Q: How can a small helical binder cover the nonpolar patches of bacterial Ribonuclease H while satisfying the histidines, charged side chains and backbone groups around them?

The target is: MAKKKPKFYVVWEGNTPGVYQSWSECQKQIAGFSGAKFKSFPSLAAAEKAYTESVDDHWGKSDGSKTAKTKTPKRTLEELREMGVDLTALAVDAACKGNPGPLEYQGVEIESNVCLFHQGPFPDGTVNIGEFLAIVHALALLKHGGHTDRVIYSDSRIGMSWVKGGKCKTKLTQTVANKQLFQLIKRAEKWLKENPVENPILKWETKLWGEIPADFGRK

The starting 64-residue minibinder is: MSPRAKYIVRRLRERIVEAQRMEALYKDKGEKNLDPDAGSDEFYYWLAYQSLKNQLARFIRENQ

Predicted starting complex, target first:
């Protein structure tokens, strides 16, 4: 018998709109309210994101509409599982408009498509720095949660190589504008020096599997 | 600002305060050698603090 997963409830229209961690609290907000609109989510992060969005983005979303957020077709989770992808893994990616330019990175849980972390934009970065930092952030997050056996997928051979070597081998020059980014690099390198890398870090095979789930959808 | 936006701002501020508190807690544990993993948790909460501050600033800008 499968364990019951925790649920988080969003009430967009009800007695008191908000985010609730129990059905009984959610039920109080919909009881006696004509036309209440609510939905459950598998994590607090997903619920809070949904609460800031229009109810129409969630309440009627099964009609198959696609948003402009991602333009690359995705394989289904079942297709990915059949191809050997570990659906319990995190996927990480970075995006940078320019070299150097504004850099951001994120990590998502593949099975749920929930964004677990997002950092940036950092001025005057490079995509390789972001790929390195995304992996280290995922390592620290998973260690904190006691999940040192979970896989991290990256599509960046350079980022993976820098993590294995314990150094962000960027040739980027530190400036006043990117000082915060370089502080983050130094702390990430310190983390790698002081902590064993226990999680498997595996290459996302874009040619076989399509774009990594953490992709920012940039061209 | 809408009630949804006010809720999210409040939650972000609460999470920022908690992340800062937890970072300080684990920094103290590390300095006292109470937990060999304290440095990693300190870094994790520092990362969370940075991310949440950026999210809050962006959210306020977009939801004036």
């Amino acid at each position: 018998m499968a364990k019951k997963k925790p649920k988080f409830y969003v009430v967009w229209e009800g007695n008191t709109p908000g985010v609730y961690q129990s059905w009984s609290e959610c039920q109080k907000q919909i009881a006696g309210f004509s036309g209440a609109k609510f939905k459950s989510f598998p994590s607090l992060a997903a619920a809070e994101k949904a609460y800031t969005e229009s109810v129409d983005d969630h309440w009627g979303k099964s009609d198959g509409s696609k948003t402009a957020k991602t333009k690359t077709p995705k394989r289904t989770l079942e297709e990915l599982r059949e191809m050997g992808v570990d659906l319990t893994a995190l996927a990480v990616d970075a995006a940078c408009k320019g070299n150097p330019g504004p850099l951001e990175y994120q990590g998502v849980e593949i099975e749920s498509n929930v964004c677990l972390f997002h950092q940036g934009p950092f001025p005057d970065g490079t995509v390789n720095i972001g790929e390195f930092l995304a992996i280290v952030h995922a390592l620290a997050l998973l260690k904190h949660g006691g999940h040192t056996d979970r896989v991290i997928y990256s599509d960046s051979r350079i980022g993976m190589s820098w993590v294995k070597g314990g150094k962000c081998k960027t040739k980027l020059t530190q400036t006043v504008a990117n000082k915060q980014l370089f502080q983050l690099i130094k702390r990430a390198e310190k983390w790698l020096k002081e902590n064993p890398v226990e999680n498997p870090i595996l290459k996302w095979e874009t040619k076989l599997w399509g774009e990594i789930p953490a992709d920012f959808g940039r061209k | 600002m809408s009630p949804r936006a006010k809720y999210i701002v409040r939650r972000l501020r609460e999470r920022i305060v908690e992340a800062q508190r937890m970072e300080a807690l684990y920094k103290d544990k590390g300095e006292k050698n109470l937990d060999p993993d304290a440095g990693s948790d300190e870094f994790y909460y520092w990362l969370a603090y940075q991310s949440l501050k950026n999210q809050l600033a962006r959210f306020i800008r977009e939801n004036q």

A: It has to match shape and polarity together, since burying a polar group without a partner costs energy. The structures and binding changes discussed here are all computed, not measured.

Q: The binder's Tyr45, on helix 2, lies against the target's His144 and hydrogen-bonds to it. What does Y45A do?

A: It is predicted to impair binding severely relative to the start. No reliable bound arrangement emerges, suggesting that the tyrosine is an anchor a methyl group cannot replace.

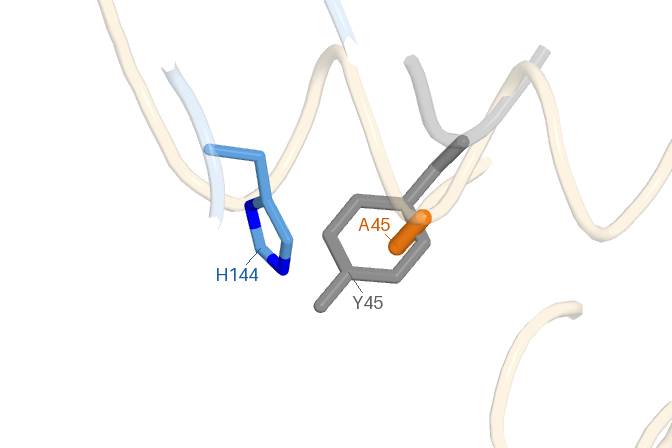
Y45A beside target His144, overlaid on the earlier pose, with the old side chain gray, the new one orange and the target blue. Only one of the repeated predictions is pictured each time, with dashes for its possible hydrogen bonds; some don't hold up in repeat predictions, and the text doesn't count them.

Q: Binder Arg11 forms a salt bridge with target Glu48, while binder Phe43 nestles among target Val136, Ala140, Arg187, Ala188 and Trp191. What about R11D/F43I?

A: This variant underperforms badly in silico and cannot be placed with confidence. Aspartate may repel Glu48, and isoleucine may fill the pocket poorly, but their effects cannot be separated.

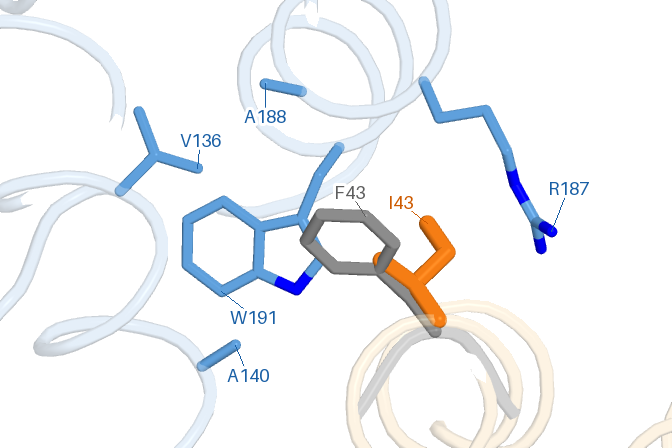
F43I overlaid on the earlier pose, among target Val136, Ala140, Arg187, Ala188 and Trp191.

Q: Binder Glu42 only grazes target Arg187. How does E42Y fare?

A: Predicted binding is about the same. The tyrosine rests against Arg187, but the binder's Asp37, Gln50 and Ser51 lose contacts, perhaps cancelling the gain. The mutation is not kept.

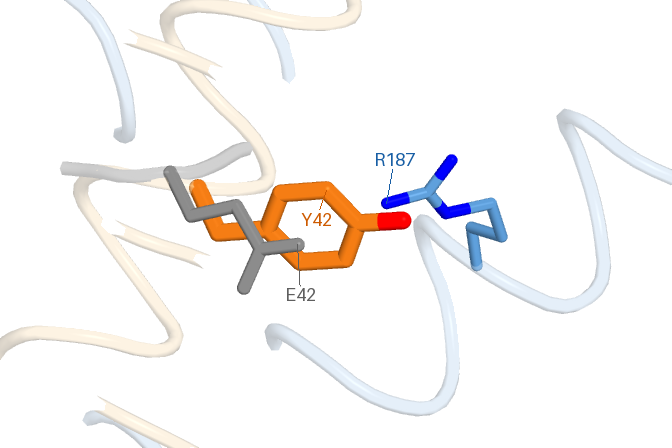
E42Y beside target Arg187.

Q: And E23D, where the binder's helix 1 has no lasting contact with the target?

A: It is computed to be unfavorable. Asp23 makes no steady contact either. Elsewhere, binder Asn54 gains a hydrogen bond, while Asp37 loses its salt bridge to target Lys143 and Ser40 its hydrogen bond to target Trp191. The effect appears indirect.

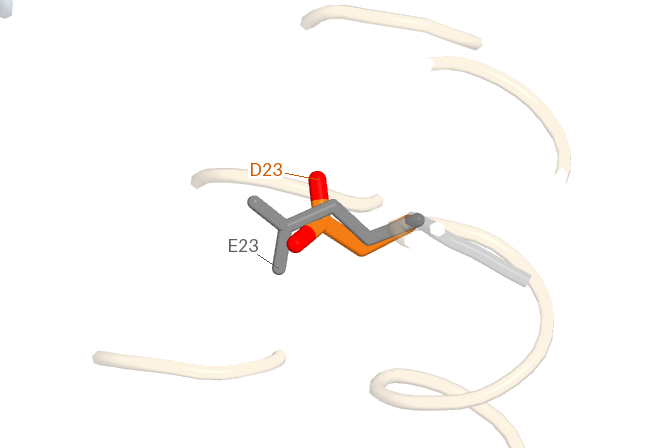
E23D, with the old binder overlaid on the new pose and no target residue close enough to draw.

Q: Binder Ser40 touches target Lys143 and Trp191, hydrogen-bonding to the latter. What happens with S40Y?

A: It is expected to reduce affinity sharply. Tyrosine touches both residues and reaches target His144, bonding to its backbone, but the Trp191 hydrogen bond and binder Asp37's salt bridge disappear. The ring probably disrupts a polar arrangement suited to a small residue.

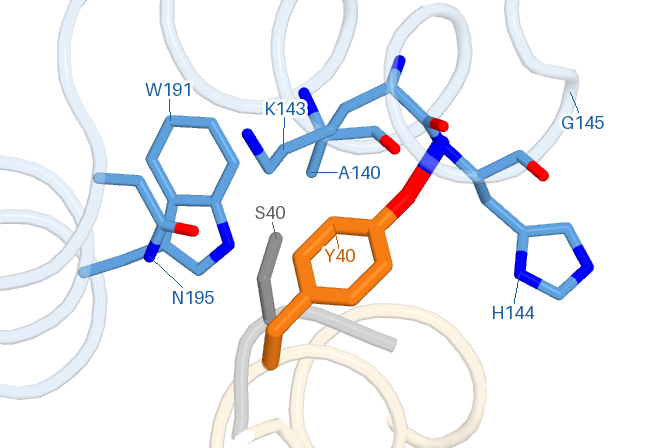
S40Y near target Lys143, His144 and Trp191.

Q: Next door, binder Asp41 hydrogen-bonds to target His144. What does D41H do?

A: It is predicted to improve binding, and becomes the running best. Histidine keeps the hydrogen bond and also lays its ring against His144, a plausible source of the gain. Farther along, binder Asn54 and Arg58 gain hydrogen bonds to the target's Gly120 backbone and His118, respectively, though binder Gln50 loses its bond to target Gln180.

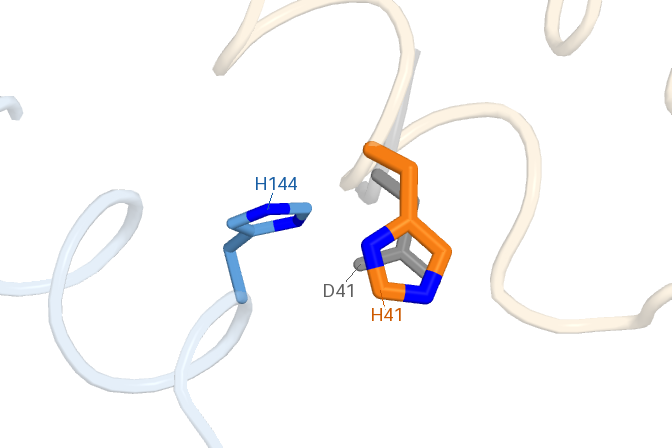
D41H beside target His144.

Q: Binder Ser2 sits in a loop without a steady target partner. What about S2L?

A: It is computed to be neutral and is not kept. Leucine finds no partner either, so its nonpolar surface apparently goes unused.

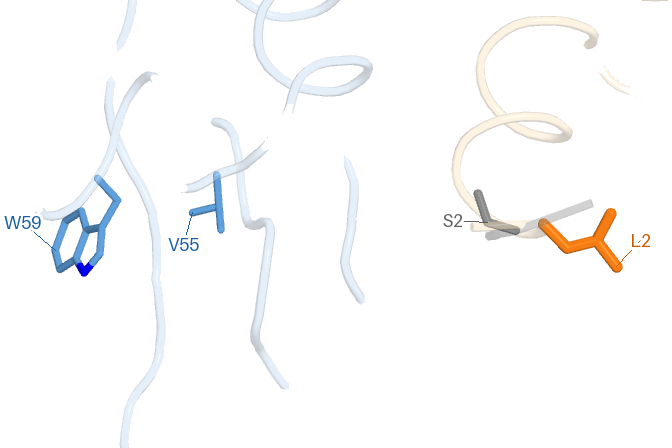
S2L with target Val55 and Trp59.

Q: Y45S/R58Q changes binder residues that touch and hydrogen-bond to target His144 and His118, respectively. How does it compare?

A: It greatly underperforms the running best in silico. The binder sits differently, with Ser45 just brushing His144 and Gln58 disengaged. Losing the tyrosine could be enough, judging from Y45A, though R58Q may contribute.

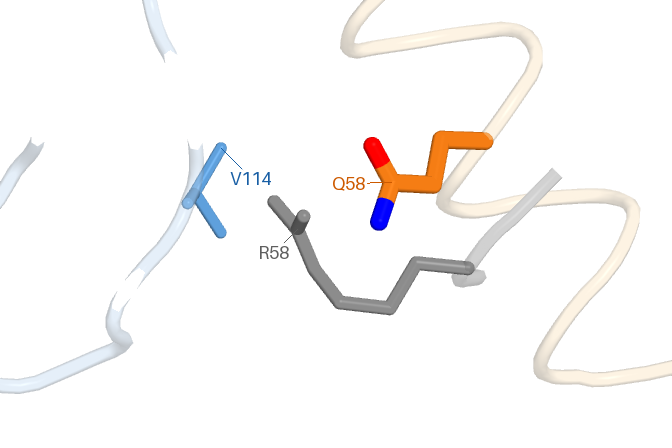
R58Q with target Val114, the old binder overlaid on the new pose.

Q: Binder Tyr44 leans on target Leu141 and His144. What follows from Y44L?

A: It is expected to reduce affinity. Leucine retains those neighbors and adds target Ala140, but binder Ile8 and Arg58 lose contacts. A broad ring may position the binder better than a branched aliphatic group.

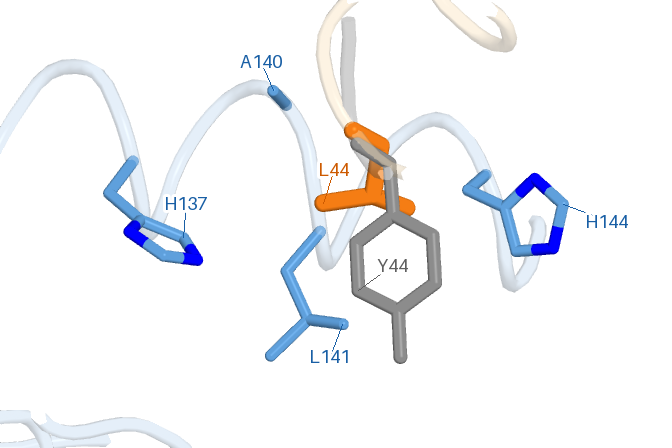
Y44L among target His137, Ala140, Leu141 and His144.

Q: In the running best, Ser40 still touches target Lys143 and bonds to target Trp191. And S40W?

A: It is computed to be strongly unfavorable. Tryptophan spreads across target Lys143, His144, Trp191 and Asn195, yet the hydrogen bond and binder Asp37's salt bridge vanish, as with tyrosine. Added bulk seems a poor exchange for those polar interactions.

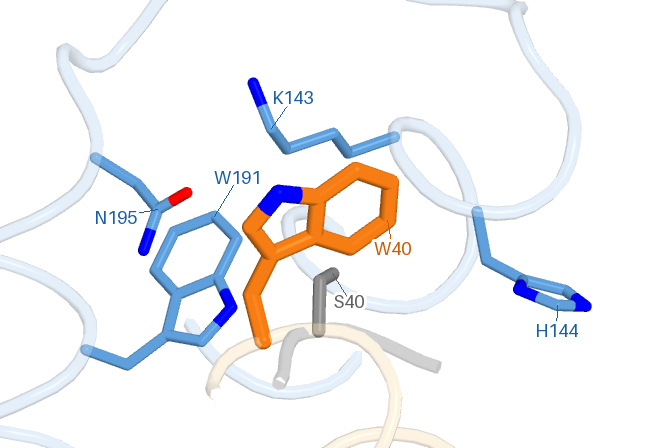
S40W among target Lys143, His144, Trp191 and Asn195.

Q: Binder Gln50 now only skims target Gln119 and Gln180. What does Q50L do?

A: It outperforms the running best in silico and is carried forward with D41H. Leucine skims the same residues, so its own contacts don't explain the gain. The helix may settle differently: binder Asp37, Ser40 and Trp46 gain contact with target Lys143, Trp191 and Gln183, respectively, while binder Ile8 and Arg58 lose contacts.

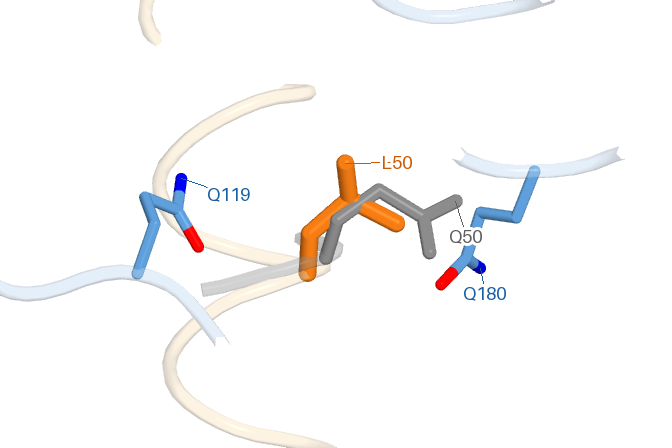
Q50L near target Gln119 and Gln180.

Q: Binder Phe43 occupies its pocket, which now includes target Leu184, and binder Asn54 bonds to the target's Gly120 backbone. What about F43I/N54D?

A: It is predicted to impair binding greatly, leaving no dependable pose. F43I is common to this variant and R11D/F43I, which casts suspicion on it, but a negative charge near the target backbone could also be costly.

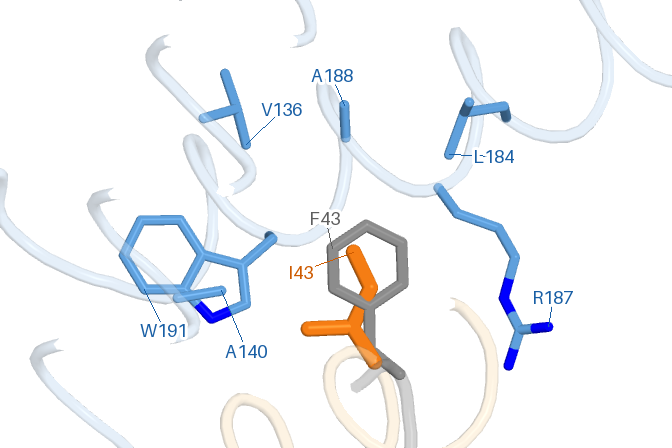
F43I among target Val136, Ala140, Leu184, Arg187, Ala188 and Trp191.

Q: Binder Ser51 hydrogen-bonds to the target's His118 backbone and, through its own backbone, to target Gln119. With binder Asn54 still bonded to Gly120, how does S51G/N54F fare?

A: It is expected to enhance affinity, and both mutations join the running best. Gly51 keeps only the backbone bond to Gln119, Phe54 covers target Gln119, Gly120 and Phe122, and binder Arg58 again meets His118. Burying this surface may outweigh the lost hydrogen bonds, though neither mutation can be credited alone.

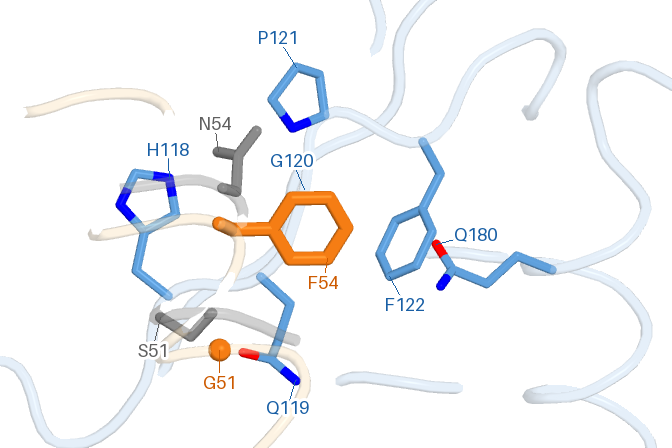
S51G/N54F beside target His118, Gln119, Gly120 and Phe122.

Q: Y45K/F54D replaces the binder's rings against target His144 and the stretch from Gln119 to Phe122. What is the result?

A: It is computed to be highly unfavorable, and no convincing complex forms in the prediction. Charged groups probably substitute poorly for rings that bury surface, with each mutation's share unresolved.

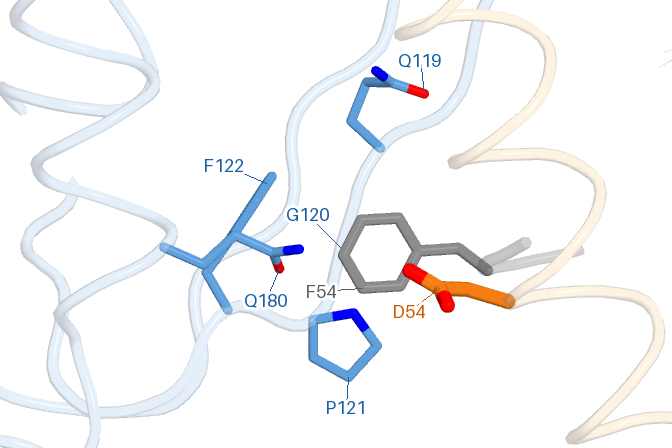
F54D overlaid on the earlier pose, near target Gln119, Gly120 and Phe122.

Q: Binder Tyr7 contacts target Gly18, Val19 and Tyr51, and bonds to the Val19 backbone. What does Y7T do?

A: Predicted binding hardly changes, and Tyr7 stays. Threonine holds none of those contacts steadily, which suggests they contribute little overall.

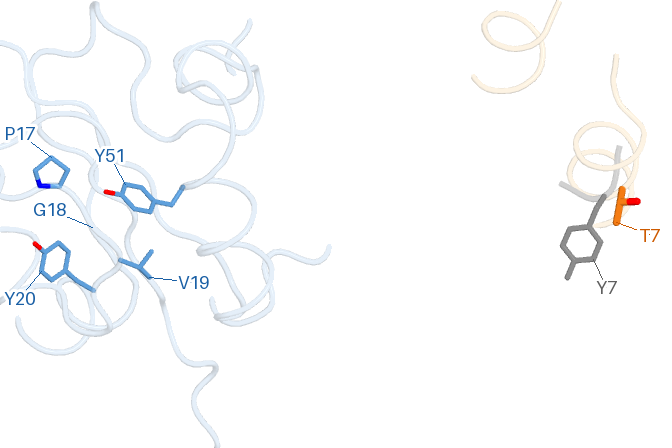
Y7T near target Gly18, Val19 and Tyr51.

Q: And F43Y/F59V, with binder Phe43 in its pocket and binder Phe59 against target Thr52?

A: It roughly ties the running best in silico and is not kept. Tyr43 retains the pocket contacts except target Leu184, which binder Leu50 now touches, while Val59 loses Thr52. Binder Glu23 also loses a salt bridge it has by now formed with target Arg187. The pocket seems to accept either ring, although opposing effects could cancel.

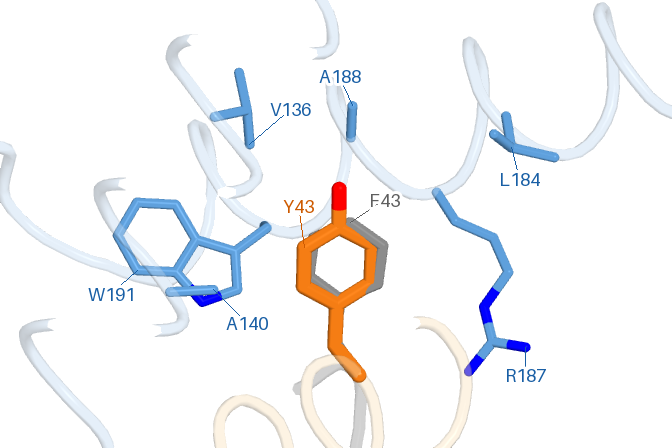
F43Y among target Val136, Ala140, Leu184, Arg187, Ala188 and Trp191.

Q: Which variant is best overall?

A: The one carrying D41H/Q50L/S51G/N54F, which far outperforms the start in silico and has a confidently predicted interface.

Its sequence is: MSPRAKYIVRRLRERIVEAQRMEALYKDKGEKNLDPDAGSHEFYYWLAYLGLKFQLARFIRENQ

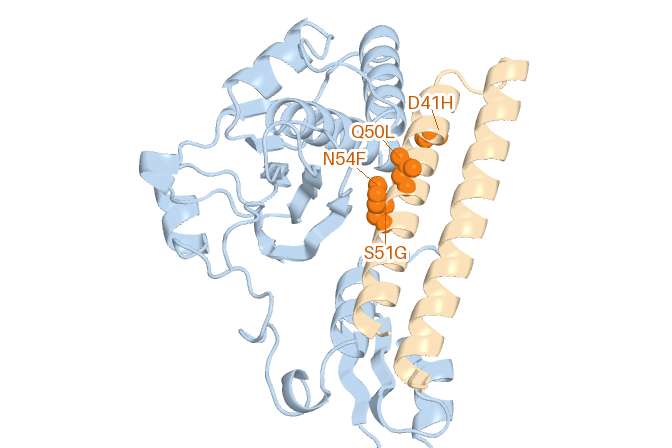
The final complex, with the target pale blue, the binder pale orange and side chains that differ from the start as orange spheres.

Q: What does this target want from a binder?

A: The predictions favor an aromatic face on helix 2: binder His41, Tyr44 and Tyr45 around target His144, and phenylalanine, or perhaps tyrosine, at binder position 43 in the pocket beside target Trp191. They also favor leucine at binder position 50, and Gly51 together with Phe54 against the target's Gln119 to Phe122 stretch. Binder position 40 does best as a small serine bonded to Trp191, with the nearby salt bridge to target Lys143 intact.

Binder positions 2, 7 and 42 appear more tolerant. The predictions argue against bulky rings at 40, against trading the central aromatics for small, aliphatic or charged side chains, and against shortening binder Glu23. Added contacts do not guarantee better predicted binding, particularly when existing polar interactions are lost.